# Substitutions in a nanobody against a helix-hairpin-helix protein

The target is a helix-hairpin-helix domain-containing protein from Gammaproteobacteria, possibly one domain of a longer chain.

Target sequence: MEWFTRMLFTALLLVSTNLLAGPVDINSADAAALATALNGVGEAKAKAIVAHRNQHGAFRSVDELALVKGIGQRLVDINRDAIRIGDPAAVENSR

The site spans target H52 to D77, including a loop from G57 to S61 and the helices on either side. The binder is a 113-residue nanobody, numbered sequentially rather than by an antibody scheme.

Starting sequence: QVQLQESGGGLVQAGGSLRLSCAASGNPFLLSVMGWYRQAPGKEREFVAAITDDGITAYADSVKGRFTISRDNAKNTVYLQMNSLKPEDTAVYYCASGSGRYWGQGTQVTVSS

In silico complex, binder last:
């Protein structure tokens, strides 16, 4: 009984990790989450996304992702359904 | 703080051109990414175009090939060249800092058919 329940939880978590390539918040997700969720975005491009928002401020539109080095409009378009815009205030340093 | 002032709006016939300007001043960290948003009556503000201080640009699909964003870092001024204007481009155009906390007062663009 508990062994079967632990197997179900483990299998569900693994399936969730592999199947939940759902919307990722490009304003708060770390590079690993970005690389997992976004097609054509590996570790280097994912780190560039994080660096851009830390340096230049939060994204306010999915299309602004094209401002990131190595990410063109084509990559934005193929990932459009996987991208979510979280609260820009979460990354803004107003002072 | 950041201060943003738009200019260059007006009435233009479809197919025509306008050039918007945004003069910016204030904390340079907050001006590293600048751009344009627009709001038509009864609609939410939507992204138009943005540019980084090193010249990387992004555009909304609806304006690609017709609008060009540029900036003059010495003057802290961002420009939006709008060509092949359509009635659907009618809106108040807002200059914004990349942080999105600072907005200009807006400039009206009206495109008549």
């Amino acid at each position: 009984m508990e062994w079967f329940t632990r197997m179900l939880f483990t299998a569900l978590l693994l399936v969730s990790t592999n199947l939940l390539a759902g919307p990722v918040d490009i304003n708060s997700a770390d590079a690993a989450a970005l690389a997992t969720a976004l097609n054509g975005v590996g570790e280097a491009k994912a780190k560039a996304i994080v660096a851009h928002r830390n340096q230049h401020g939060a994204f306010r539109s999915v299309d602004e992702l094209a401002l990131v080095k190595g990410i063109g409009q084509r990559l934005v378009d193929i990932n459009r359904d996987a991208i979510r815009i979280g609260d820009p205030a979460a990354v803004e340093n107003s002072r | 703080q950041v201060q943003l002032q738009e200019s260059g709006g007006g009435l233009v016939q479809a197919g025509g051109s306008l050039r918007l300007s945004c003069a910016a001043s204030g904390n340079p960290f907050l001006l590293s990414v600048m751009g344009w948003y627009r709001q038509a009556p009864g609609k939410e503000r939507e992204f138009v175009a943005a540019i980084t201080d090193d010249g990387i640009t992004a555009y909304a699909d609806s304006v690609k090939g017709r609008f060009t964003i540029s900036r003059d870092n010495a003057k802290n001024t961002v420009y939006l060249q709008m060509n092949s204007l359509k009635p659907e481009d009618t809106a108040v155009y807002y200059c914004a800092s990349g942080s999105g906390r600072y907005w200009g007062q807006g400039t009206q663009v009206t495109v008549s058919s």

Every structure and every shift in binding described here is computed, with no measurement to confirm it. Substitutions are always in the binder, and each variant is built on and compared with the incumbent, the best design so far.

## R101N

R101, in CDR3, has no steady contact with the target. Replacing it leaves the modelled interface about as good as before. Asparagine only grazes target R60, and new contacts from binder S97 and W103 to that arginine bring no net benefit. The starting design remains the incumbent.

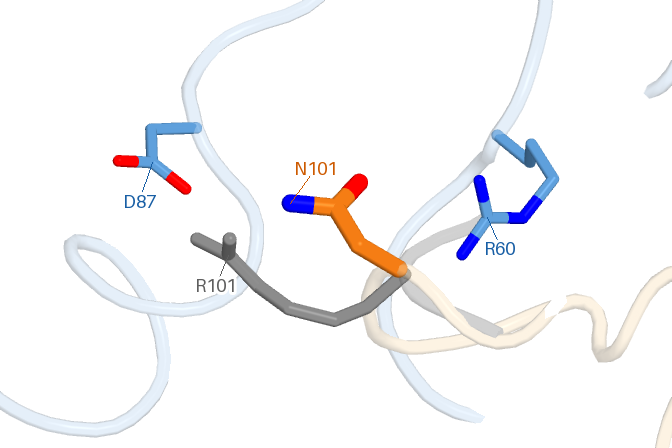
R101N near target R60 and D87, with the old side chain gray, the new one orange and target residues blue. Each close-up shows one of several predicted models, with close polar atoms joined by dashes; a bond that most other predictions lack is treated as absent in the text.

## T52I + G100P + R101H

CDR2's T52 rests against target L67, while in CDR3 G100 brushes target R60 and R101 lacks a partner. This variant is expected to be a weaker binder and is dropped. It has no reliable placement on the target, so no substitution can be singled out.

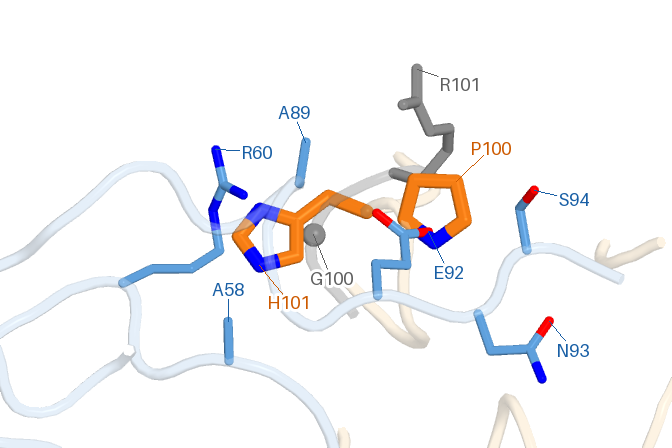
R101H and G100P with target A58, R60 and E92.

## V33Q + I56F + G100E

V33 in CDR1 leans on target H56, I56 in CDR2 on target L67, and G100 lies just within reach of target R60. The modelled interface deteriorates, and the incumbent stays. The pose is too uncertain for contacts to explain why.

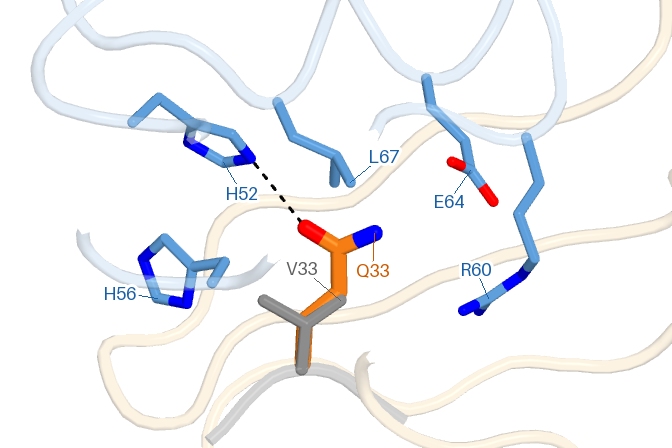
V33Q among target H52, H56, E64 and L67.

## G98K

G98, in CDR3, lightly touches target H56 and G57. With lysine there, the modelled interface improves, making this the incumbent. K98 forms a salt bridge with target E64 and a hydrogen bond to the backbone of target A58, while binder S99 gains a hydrogen bond to target H56. A long, positive side chain probably reaches acceptors that glycine cannot.

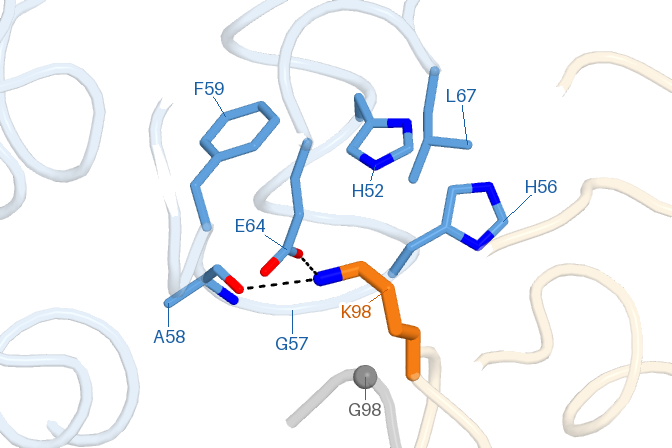
G98K beside target H56, A58 and E64.

## S32P + I56D + K98V + S99R

Binder S32 and S99 hydrogen-bond to target H56, I56 contacts target L67 and K69, and K98 holds target A58 and E64. The result is expected to be a far weaker binder and is discarded. No dependable pose emerges. Removing several polar side chains' bonds together may be responsible.

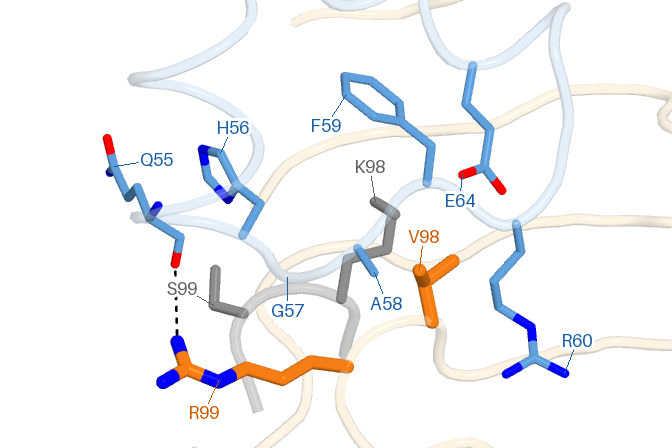
K98V and S99R near target H56, A58 and E64.

## V33F + K98R + S99G + R101N

V33 and S99 both engage target H56, K98 bonds to target A58 and E64, and R101 now pairs with target E92. The modelled interface deteriorates sharply, so the G98K design stays. Although arginine preserves the charge at 98, the binder cannot be placed with confidence, and the cause is unresolved.

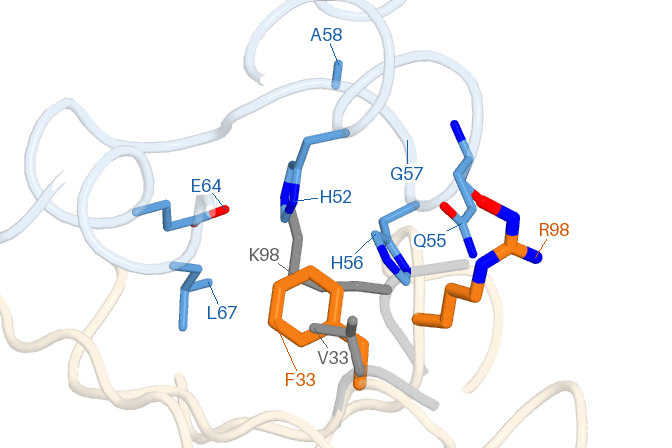
K98R and V33F around target H52, H56 and E64.

## A50I + I56V + A58F

These CDR2 residues all lie against target L67, with I56 also touching target K69 and binder A58 touching target A66. A much weaker binder is predicted, and the variant is set aside. Its pose is unreliable, but enlarging two alanines could plausibly crowd a close-fitting patch.

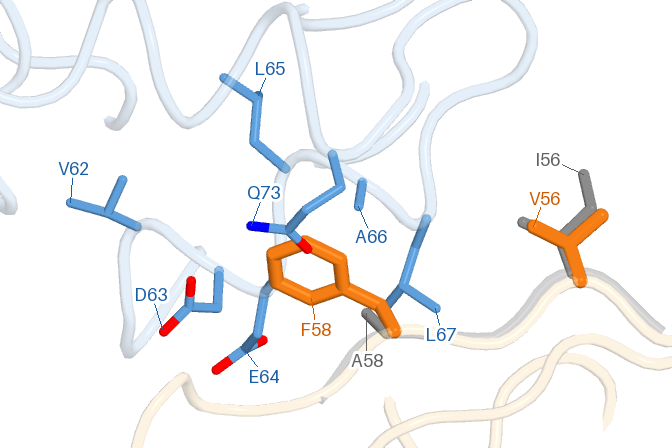
A58F and I56V near target A66, L67 and Q73.

## S99L

S99 hydrogen-bonds to target H56 through both its side chain and its backbone. The modelled interface deteriorates with leucine, leaving the incumbent in place. L99 makes only packing contact with that histidine, and binder K98 loses its bond to the target A58 backbone. In this background, the serine seems to support the loop's polar contacts.

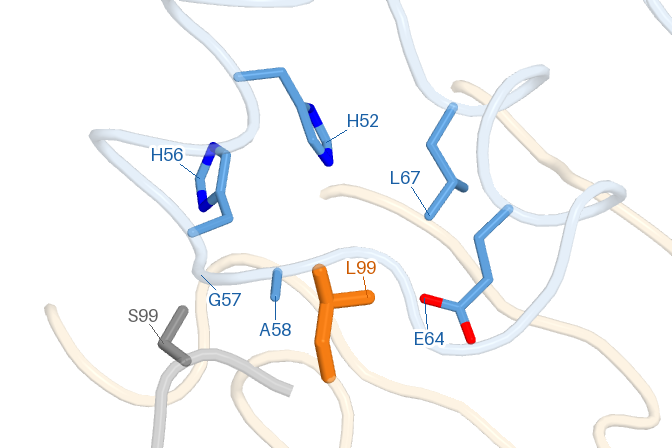
S99L with target H56, G57 and A58.

## A58L

Binder A58 sits against target A66 and L67. This lone substitution is expected to give a far weaker binder and is not kept. No trustworthy pose is found. Together with the variant containing A58F, it suggests that there is room here only for a small side chain, even when the larger one is hydrophobic.

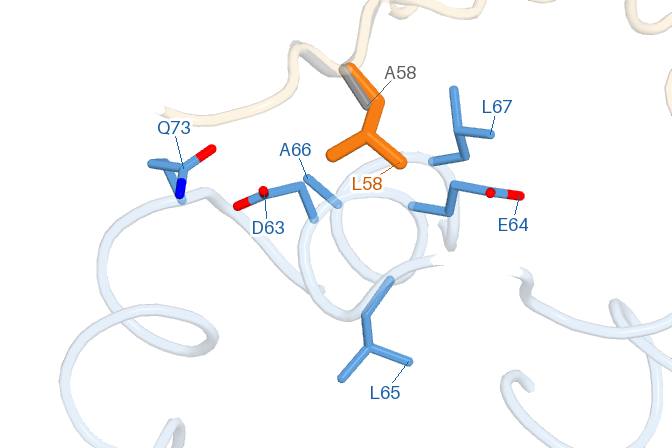
A58L beside target A66, L67 and Q73.

## V33R + T52I + I56N + R101S

V33 touches target H56, T52 and I56 flank target L67, I56 also reaches target K69, and R101 pairs with target E92. The modelled interface improves, and all four substitutions enter the incumbent.

R33 lies against target H56 and L67, hydrogen-bonds to target H52 and forms a salt bridge with target E64. Arginine may suit this spot because its aliphatic stem can pack while its tip makes polar bonds. I52 keeps the contact with target L67, N56 bonds to that leucine's backbone, and S101 has no steady partner. Meanwhile, binder S32 loses its bond to target H56, and K98 its bond to target A58. No substitution can take sole credit.

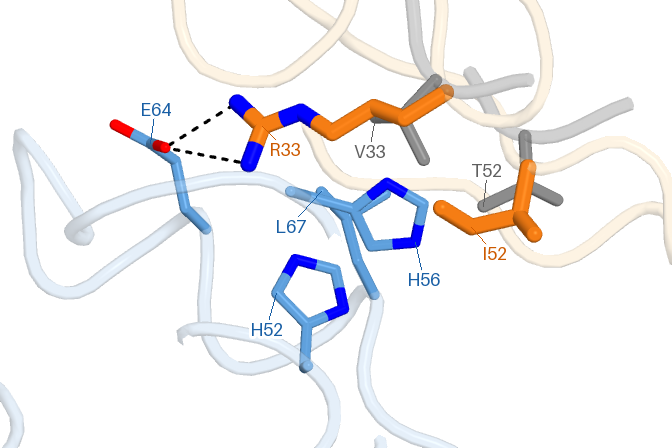
V33R and T52I among target H52, H56, E64 and L67.

## L30S + K98G + S99L

L30 in CDR1 has no lasting target contact, K98 now rests on target H56, and S99 bonds along the backbone of target H56 to A58 and to R60. This combination is expected to be a stronger binder and becomes the incumbent.

S30 remains unengaged, and G98 only skims the target. L99 covers target Q55, H56 and G57, keeping a backbone-to-backbone bond with H56. Binder S32 regains its bond to target H56, while R33 trades its salt bridge for bonds to the target G57 and A58 backbone.

S99L was unfavorable alone, so context evidently matters. Perhaps R33 takes over the lysine's earlier role, freeing CDR3 to pack differently.

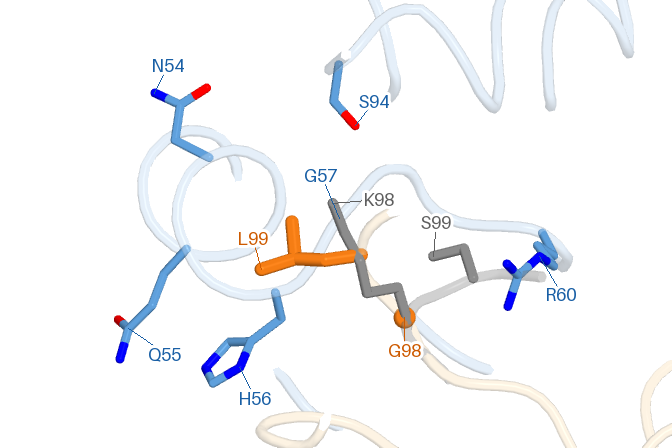
S99L and K98G near target Q55, H56, G57 and R60.

## D54E

D54, in CDR2, has no stable target contact. Lengthening it is predicted to give a weaker binder, so aspartate stays. E54 finds no partner either. Binder R33 recovers its salt bridge, but S32 loses its bond to target H56 and framework Y37 its bond to target R60. The effect appears indirect, possibly through loop shape.

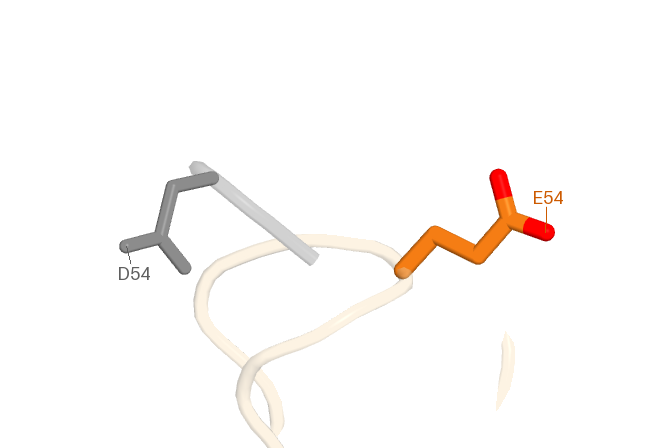
D54E, with no target residue close enough to be drawn.

## N56Y

N56 hydrogen-bonds to the backbone of target L67. The modelled interface is essentially unchanged, and asparagine is retained. Tyrosine instead lies against target L67 and K69, so packing apparently compensates for the lost bond.

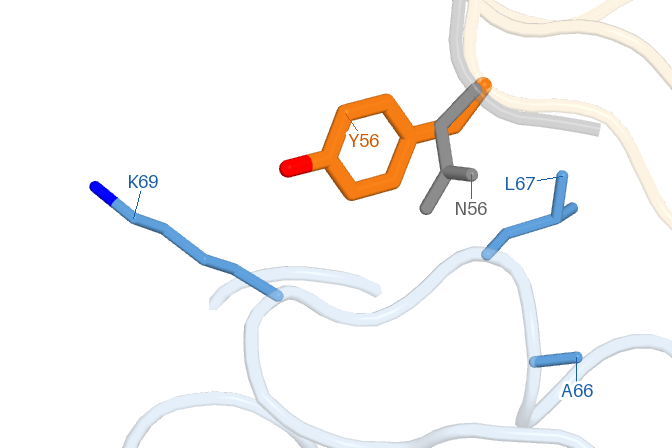
N56Y beside target A66, L67 and K69.

## S32G + R33K + I52T + N56S

S32 bonds to target H56, R33 to target H52 and the G57 and A58 backbone, and N56 to target L67, while I52 touches target H56 and L67. The modelled interface deteriorates, and the incumbent holds.

K33 keeps much of arginine's network and pairs with target E64, and T52 keeps isoleucine's partners. However, G32 and S56 make only glancing contact, binder Y37 loses its bond to target R60, and L99 its backbone bond to target H56. These scattered losses probably add up.

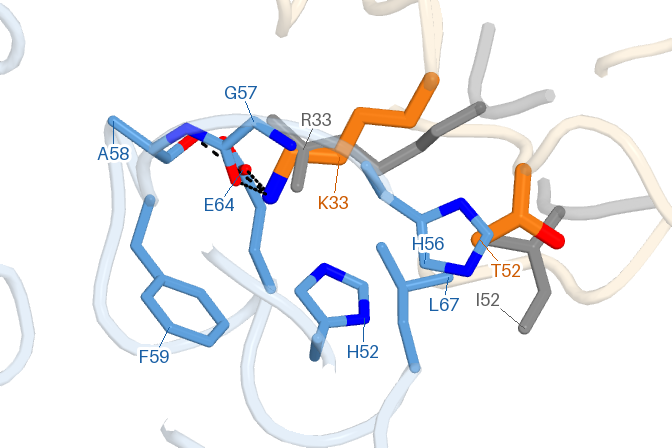
R33K and I52T among target H52, H56, E64 and L67.

## F29D + S32P + G100P

F29 in CDR1 and G100 have no steady partners, whereas S32 bonds to target H56. Predicted binding stays about level, and the variant is not adopted. D29 and P100 remain unengaged, and P32 gives up the hydrogen bond, perhaps offset by a new one from binder S101 to target R60. Both prolines appeared in earlier, weaker variants but are tolerated in this combination.

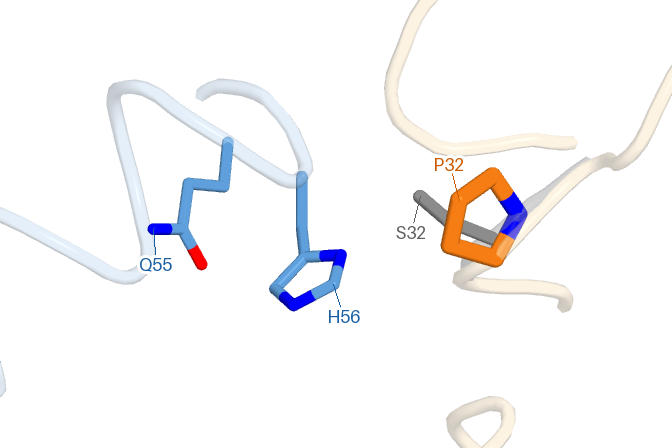
S32P next to target Q55 and H56.

## T57F

T57, in CDR2, grazes target A66 and L67. The modelled interface neither improves nor deteriorates appreciably, so threonine stays. F57 only brushes target L67, suggesting that the ring finds little surface to bury.

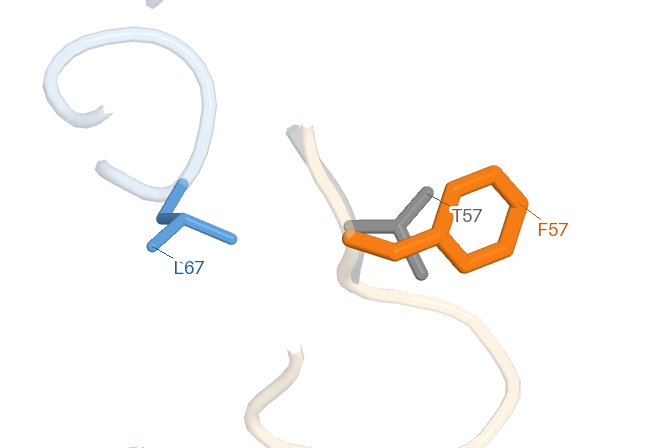
T57F near target L67.

## The final design

The best design comes from the L30S + K98G + S99L variant and differs from the start by L30S + V33R + T52I + I56N + S99L + R101S. Its interface is confidently modelled, and it is expected to be a far stronger binder than the starting nanobody.

Final sequence: QVQLQESGGGLVQAGGSLRLSCAASGNPFSLSRMGWYRQAPGKEREFVAAIIDDGNTAYADSVKGRFTISRDNAKNTVYLQMNSLKPEDTAVYYCASGLGSYWGQGTQVTVSS

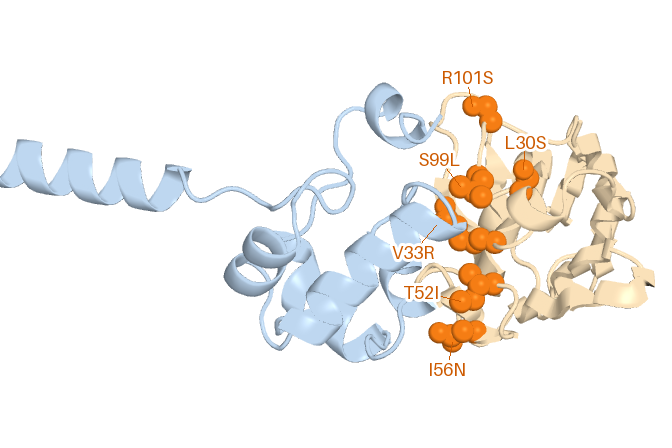
The final complex, with the target pale blue, the binder pale orange and side chains that differ from the start as orange spheres.

## What this target wants

The predictions favor a binder that surrounds target H56 and satisfies the exposed backbone of the following loop. Binder R33 supplies a long hydrogen-bond donor, S32 a small polar partner for the histidine, and L99 a hydrophobic cover, favored in the design with R33 and G98. A salt bridge to target E64 is not by itself a sign of improvement.

Around target L67, the predictions favor compact packing from binder I52 and A58, with either asparagine's hydrogen bond or tyrosine's ring at 56. The unchanged framework contributes too: Y37 bonds to target R60 and E64, W103 rests against target R60, and F47 covers target S61, D63 and E64.

The clearest thing to avoid is bulk at binder position 58. D54E, and S99L made alone beside K98, are also disfavored, while a ring at 57 adds no predicted benefit.